# Changing a nanobody against a KTSC domain-containing protein

The target was a KTSC domain-containing protein from Alphaproteobacteria.

Target sequence: MPSSVIRFVRYAPATRELKVTFVSGRLYVYEDVPPEVAAAFKAARSKGTFFNQEIRDRYVYRDITHEYAG

Starting nanobody, numbered sequentially along the chain: QVQLQESGGGLVQAGGSLRLSCAASGQIDSNYRMGWFRQAPGKEREFVALIPLSNGITYYADSVQGRFTISRDNAETTVYLQMNSLKPEDTAVYYCAAFTVPRKSSSKPETYWGQGTQVTVSS

Structure prediction before any mutation:
């Protein structure tokens, strides 16, 4: 089974954008995420499980990895 | 339209237990998640626990893991929060929430809140 790949979760309430940083270095922005869902995700003990069940394949997203230079 | 009715709050000594209930009515289906949030005086509302109506996989905030259990009654759309080993920092107004996370949403997600039930844990 794949391990959790999530390194960091950040939410912008004004735009309802949820940024998810993966251990691989990929950075995705999920759009139109309700504040309640984002709060649950950030607070959940198992972020990988939450992501796979409640975020993945449920929201439009963009890959923005190229917008962030290390 | 979804209506939520919380009950079960009260005053309890530290180390004690309480069970909160939230009865949902209206147009609620398996696309909904139900859960609990809480707000202490002077603090922002924070996540406590969540149970999707479709699969029953529970999620908890780290601060309540192992002490609180969320469950549901399949015959009635009612969720429960069993709160054990209560601490004074659990003192808050507890809100039931119901919201959608649809796989095929072409419309805005909807969130409904109850009126809240006070839980006070004395030392």
């Amino acid at each position: 089974m794949p391990s959790s790949v999530i390194r960091f979760v950040r939410y912008a309430p004004a735009t309802r954008e949820l940024k998810v940083t993966f251990v691989s270095g990929r950075l995705y922005v999920y759009e139109d995420v309700p504040p309640e869902v984002a709060a649950a995700f950030k607070a959940a003990r198992s972020k990988g499980t939450f992501f796979n069940q409640e975020i993945r394949d449920r929201y439009v997203y963009r890959d923005i990895t190229h917008e962030y230079a290390g | 339209q979804v209506q939520l009715q919380e009950s079960g709050g009260g005053l309890v000594q530290a180390g004690g237990s309480l069970r909160l209930s939230c009865a949902a009515s209206g147009q609620i289906d398996s696309n909904y998640r139900m859960g609990w949030f809480r707000q202490a005086p002077g603090k922002e509302r924070e996540f406590v626990a969540l149970i999707p109506l479709s699969n029953g996989i529970t999620y908890y905030a780290d601060s309540v893991q192992g002490r609180f259990t969320i469950s549901r009654d399949n015959a009635e759309t009612t969720v429960y929060l069993q709160m054990n080993s209560l601490k004074p920092e659990d003192t808050a107004v507890y809100y039931c929430a119901a919201f959608t996370v649809p796989r095929k949403s072409s419309s805005k997600p909807e969130t409904y809140w109850g009126q809240g039930t006070q839980v006070t844990v004395s030392s």

All structures and binding outcomes here were computed, and none was measured.

## Design 1: F99→L, R103→W

In the binder's CDR3, F99 lay against target E36 and V37, and R103 sat near the like-charged target R58. Together, the changes were predicted to stabilize the complex, and this design became the reference, the best so far. L99 still touched E36, W103 rested against R58, and binder R33 and Y59 gained hydrogen bonds to target E54. Relief of charge repulsion may have helped, but neither change was tested alone.

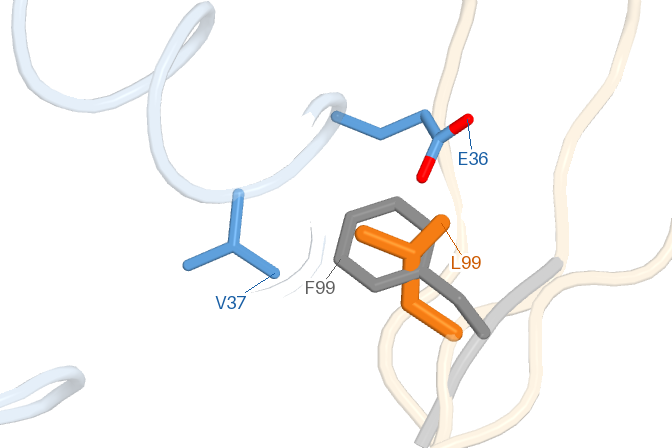
F99→L beside target E36 and V37, with the old side chain gray, the new one orange and target residues blue. Each close-up shows one of several predicted models, with close polar atoms joined by dashes; the discussion ignores those that don't recur across predictions.

## Design 2: N55→D, W103→R

Binder N55, in CDR2, grazed target Q53, while W103 leaned on target R58. Predicted affinity was essentially unchanged, so the reference stood. D55 made no lasting contact, and R103 only brushed target D57 and R58. The tryptophan therefore seemed dispensable, unless D55 compensated for its loss.

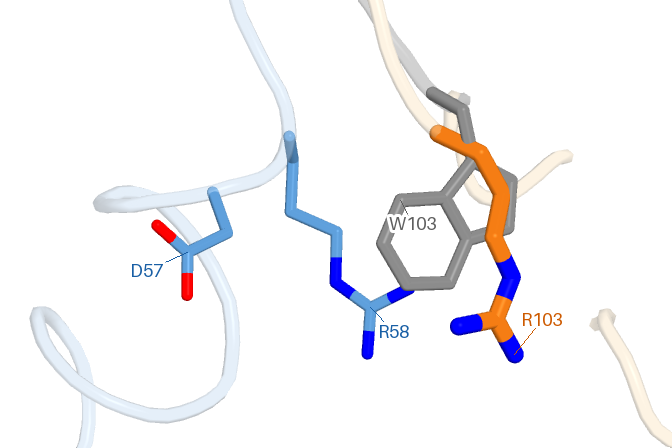
W103→R with target D57 and R58.

## Design 3: Y59→S, P102→L

Binder Y59, in CDR2, covered target T49, F50 and E54 and hydrogen-bonded to E54. Binder P102, in CDR3, met target R58 and Y59. Predicted affinity fell sharply, and the binder could not be placed reliably. Serine lacks tyrosine's ring and reach, a plausible cause, though losing the rigid proline may also have mattered.

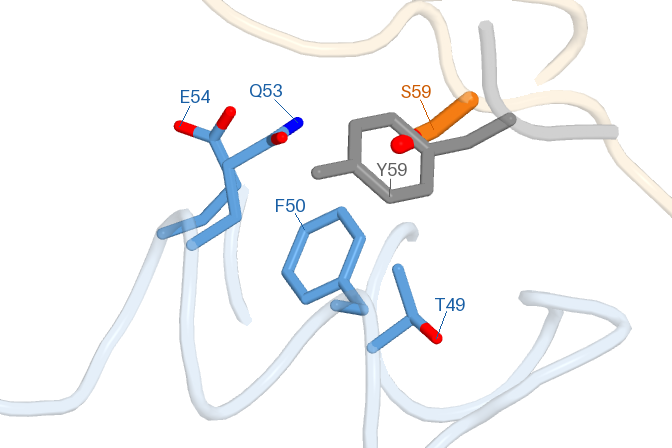
Y59→S with target T49, F50, Q53 and E54.

## Design 4: R33→K, T111→K

Binder R33, in CDR1, formed a salt bridge and a hydrogen bond with target E54, close to target R58. T111, in CDR3, hydrogen-bonded to target E36. The pair was predicted to destabilize the complex greatly, and no dependable arrangement emerged. Although both lysines replaced partners of glutamates, hydrogen-bond geometry may have mattered more than opposite charge.

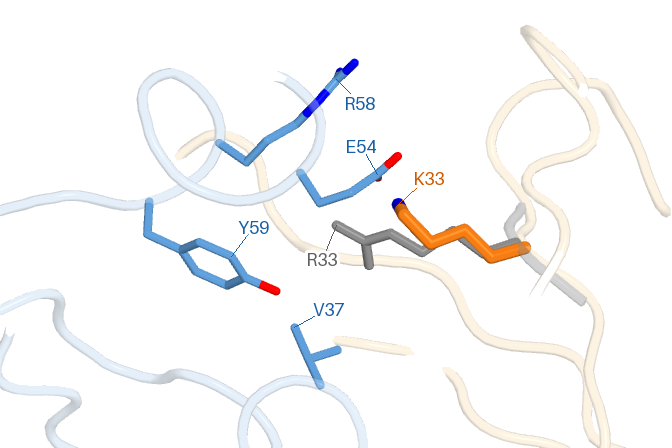
R33→K with target V37, E54, R58 and Y59.

## Design 5: L50→D, P102→T

Binder L50, in CDR2, touched target F50, and P102 lay against target R58 and Y59. A large decrease in predicted affinity followed, with the binder's position uncertain. A carboxylate beside a phenyl ring may have been costly to bury, but its effect could not be separated from the threonine's.

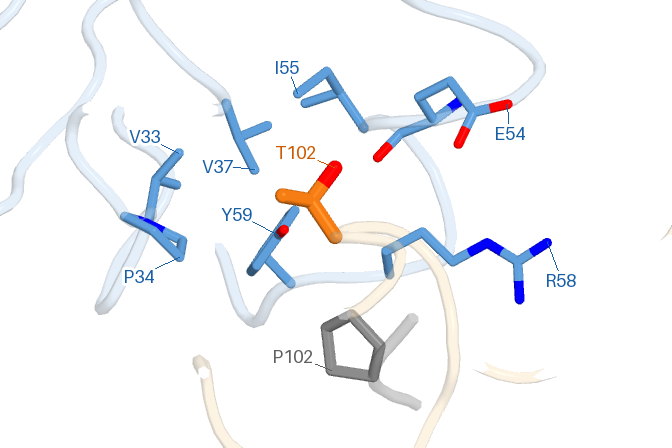
P102→T laid onto the reference pose, with target residues including P34, R58 and Y59.

## Design 6: R33→S, P102→D, T111→W

These changes replaced the binder's salt bridge to target E54, its proline against target R58 and Y59, and its hydroxyl bonded to target E36. Predicted affinity fell steeply, leaving no trustworthy structure. Serine may have been too short to reach E54, and tryptophan too bulky beside E36.

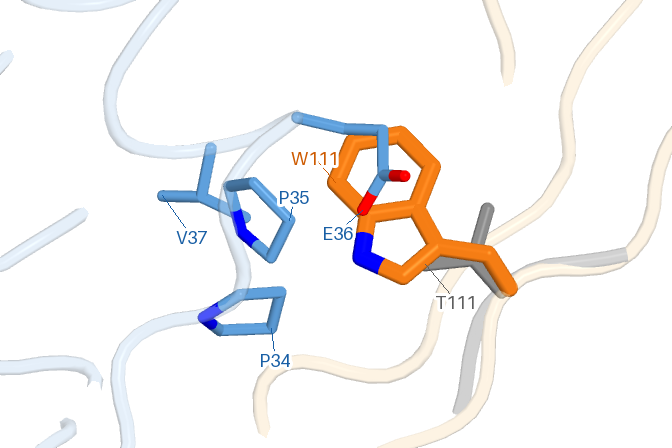
T111→W laid onto the reference pose, with target P34, P35, E36 and V37.

## Design 7: N55→D, W103→R, K104→R

Binder N55 skimmed target Q53, W103 met target R58, and K104, in CDR3, touched target D57, Y59 and V60. Predicted affinity held about level, and the reference remained design 1. R104 formed a salt bridge with D57 and a hydrogen bond to the backbone of target R56. However, R103 sat near R58 again and binder L50 left target F50, so gains and losses may have cancelled.

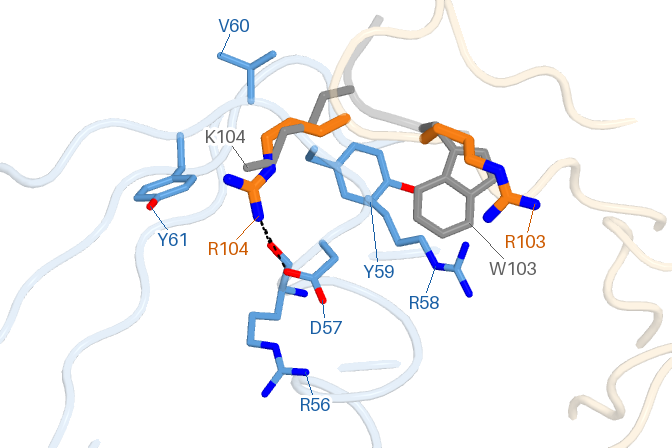
K104→R and W103→R with target R56 through Y61.

## Design 8: Y59→N, L99→F

Binder Y59 spanned target T49, F50 and E54, and L99 touched target E36. Predicted affinity decreased, and the modelled placement was unreliable. Asparagine can hydrogen-bond but offers no aromatic face to F50. Restoring the starting phenylalanine may also have undone some of design 1's gain.

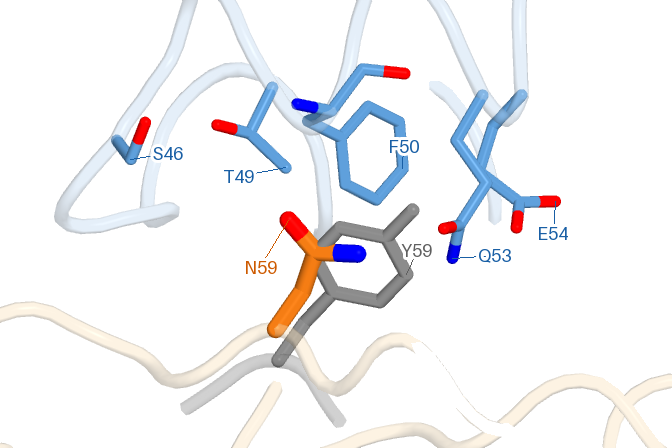
Y59→N with target S46, T49, F50, Q53 and E54.

## Design 9: V101→L, P109→R

In CDR3, binder V101 rested on target R58, and P109 on target P34. These changes were predicted to destabilize the complex. No credible pose was available to explain why, although both larger side chains could have crowded the contact.

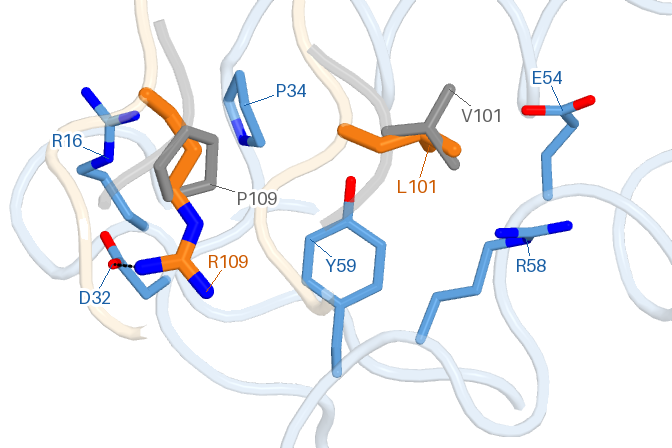
P109→R and V101→L with target residues including R16, P34 and R58.

## Design 10: P52→A, P102→R, W103→R

Binder P52, in CDR2, lightly touched target E54. P102 met target R58 and Y59, and W103 met R58. Predicted affinity rose, making this the new reference. The binder shifted: A52 still grazed E54, and both arginines made only light contacts. Binder E110 gained a salt bridge with target R16 and a contact with target P34. The benefit may have come from this repositioning, which also showed that P102 was replaceable.

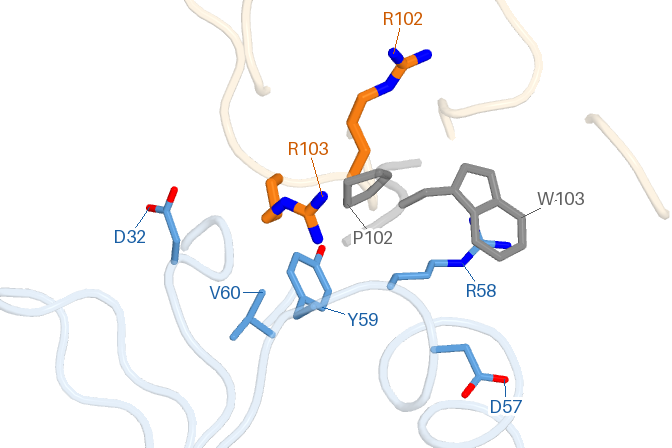
P102→R and W103→R with target D32, D57, R58, Y59 and V60.

## Design 11: Y59→D, V101→A

Binder Y59 still covered target T49, F50 and E54. V101 touched target R58 and made a backbone hydrogen bond with target Y59. Predicted affinity decreased sharply, and no clear binding mode was found. Aspartate would put negative charge near E54, while alanine would offer R58 less surface, so either could have contributed.

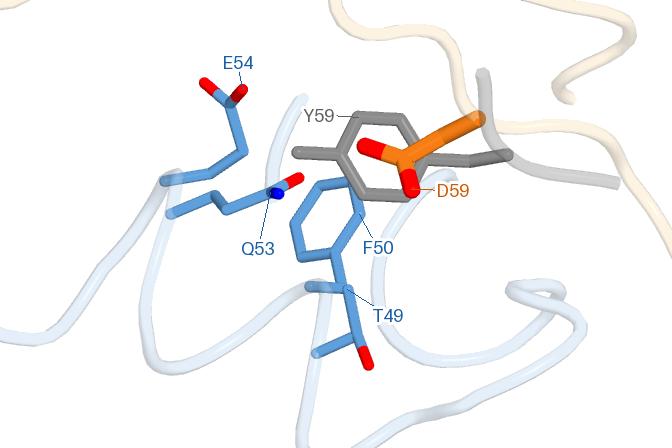
Y59→D with target T49, F50, Q53 and E54.

## Design 12: R33→N, I57→Q

Binder R33 paired with target E54 but lay near the positive target R58. I57, in CDR2, rested against target Q53. Predicted affinity increased, and both changes entered the reference. N33 hydrogen-bonded to E54, Q57 brushed target T49 and Q53, and binder Y59 gained contact with Q53. A neutral amide plausibly satisfied E54 without repelling R58, though Q57 may share the credit.

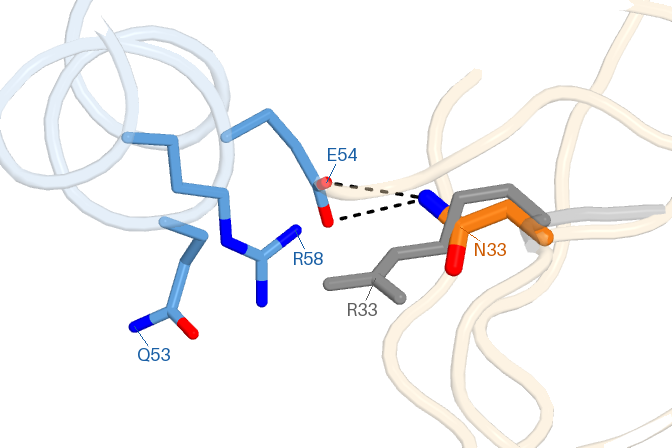
R33→N with target Q53, E54 and R58.

## Design 13: A52→L, L99→Y, V101→M

Binder A52 just reached target E54, L99 lay against target E36 and V37, and V101 met target R58. The combination was predicted to destabilize the complex severely, and its geometry was left in doubt. Every replacement was larger, suggesting overcrowding.

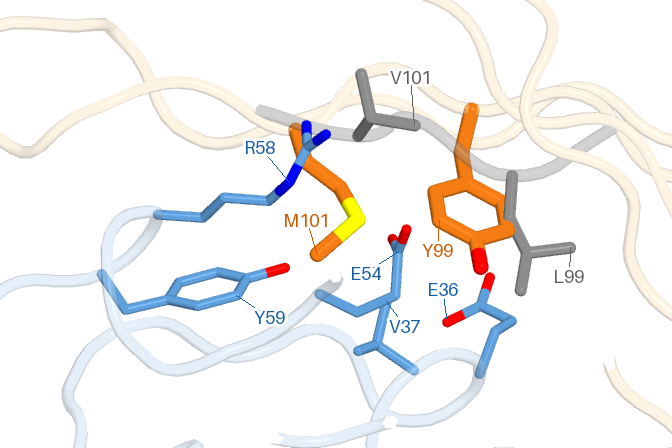
V101→M and L99→Y with target E36, V37, E54, R58 and Y59.

## Design 14: L99→G, T100→I

Binder L99 contacted target E36 and V37, while its CDR3 neighbor T100 grazed target P34 and V37. Predicted affinity fell a long way, with no convincing placement. Glycine probably left a gap and loosened the loop, and isoleucine's share of the loss remained unknown.

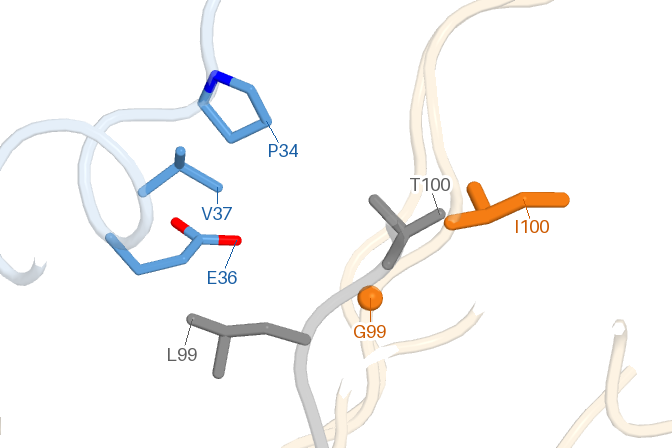
L99→G and T100→I with target P34, E36 and V37.

## Design 15: L50→G, N55→K, Y59→H

Binder L50 and N55 made only glancing contacts with target F50 and Q53, respectively. Binder Y59 covered target T49, F50, Q53 and E54. The result was a large fall in predicted affinity and an unresolved binding mode. Shrinking positions 50 and 59 together may have left F50 poorly covered.

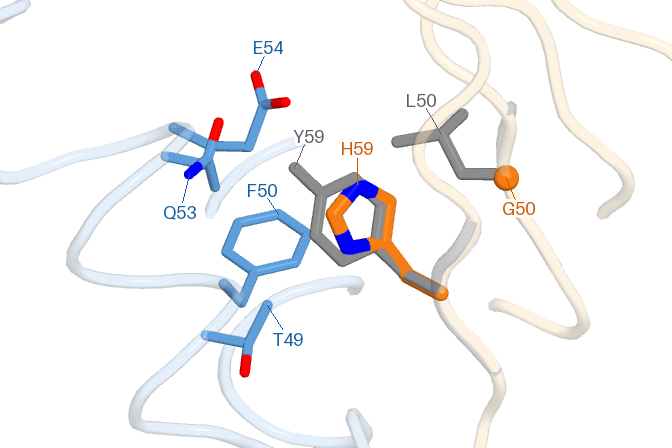
Y59→H and L50→G laid onto the reference pose, with target T49, F50, Q53 and E54.

## Design 16: Y59→H, V101→A

Binder Y59 lay across target T49, F50, Q53 and E54, and V101 touched target R58. Predicted affinity decreased greatly. Yet H59 kept the same partners, including the hydrogen bond to E54, and A101 touched target R58 and Y59. The contacts did not explain the loss, though smaller side chains may have fitted less snugly.

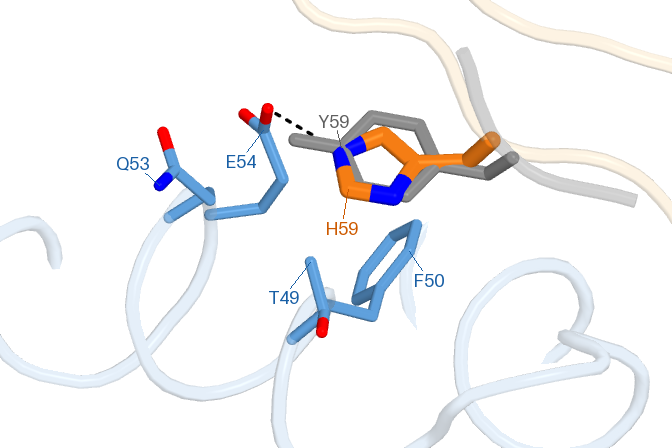
Y59→H with target T49, F50, Q53 and E54.

## Design 17: N33→R, E110→W

Binder N33 hydrogen-bonded to target E54. E110, in CDR3, formed a salt bridge with target R16 and touched target P34. The changes were predicted to destabilize the complex strongly. W110 retained P34 but lost the salt bridge, while R33 paired with E54 and again approached target R58. The lost attraction and renewed repulsion may both have counted.

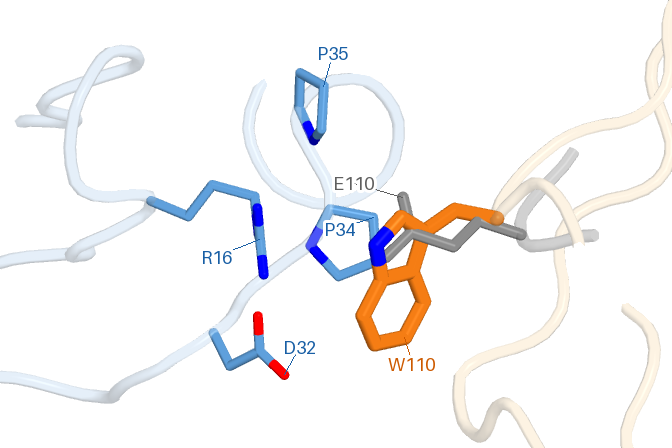
E110→W with target R16, D32, P34 and P35.

## Design 18: N33→R, A52→L, Y59→F

Binder N33 and Y59 each hydrogen-bonded to target E54, which A52 only skimmed. Predicted affinity fell markedly. F59 still met target T49, F50 and Q53 but lost E54. L52 pressed against E54, and R33 formed its salt bridge with E54 near target R58. The missing hydroxyl was one plausible cause, alongside added bulk and charge repulsion.

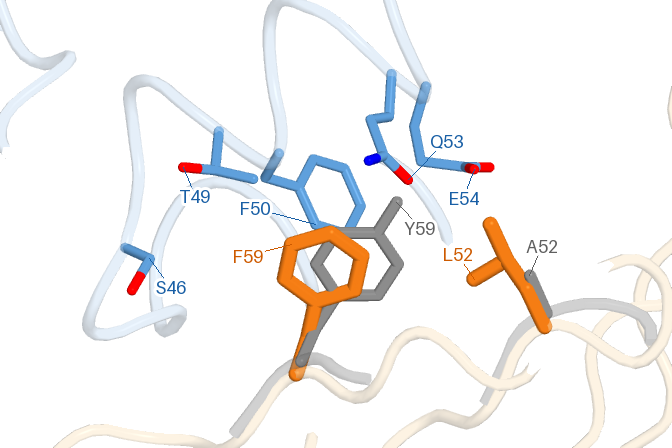
Y59→F and A52→L with target S46, T49, F50, Q53 and E54.

## What this target wants

Design 12 was the best overall, with a confidently modelled interface and predicted affinity far above the start. It carried R33→N, P52→A, I57→Q, F99→L and P102→R, with position 103 back at its original arginine.

Final sequence: QVQLQESGGGLVQAGGSLRLSCAASGQIDSNYNMGWFRQAPGKEREFVALIALSNGQTYYADSVQGRFTISRDNAETTVYLQMNSLKPEDTAVYYCAALTVRRKSSSKPETYWGQGTQVTVSS

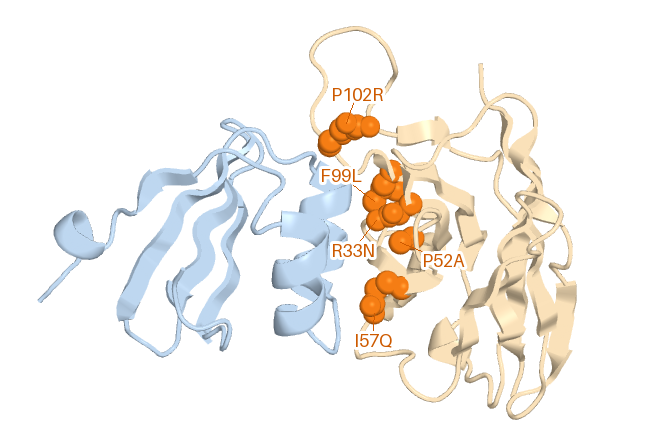
The final complex, with the target pale blue, the binder pale orange and side chains differing from the start as orange spheres.

Because changes came in groups, individual preferences are inferences. The predictions favor tyrosine at binder position 59, with its ring against target T49, F50 and Q53 and its hydroxyl available to E54. Every design replacing it had lower predicted affinity. They also favor a neutral hydrogen-bond donor, asparagine, at position 33, where target E54 lies near R58.

In CDR3, the predictions favor medium-sized nonpolar side chains: L99 against target E36 and V37, and V101 against target R58. Binder T111 supplied a hydrogen bond to E36, while E110 and R103 formed salt bridges with target R16 and D32, respectively.

The framework also carried the modelled interface, although it was never varied. Aromatic binder F37 and W113 met target E36, and F47 met target A40 and A43. Binder Y60 and D62 made backbone hydrogen bonds with target R45 and A43, respectively. D62 also formed a salt bridge with R45, which binder Q65 touched.

The predictions argue against extra bulk at binder positions 52, 99, 101 and 111, against shrinking 50, 99 or 101, against negative charge at 50 or 59, and against giving up the acid at 110. They favor keeping this fit over simply adding contacts, since a new salt bridge in design 7 brought no net gain.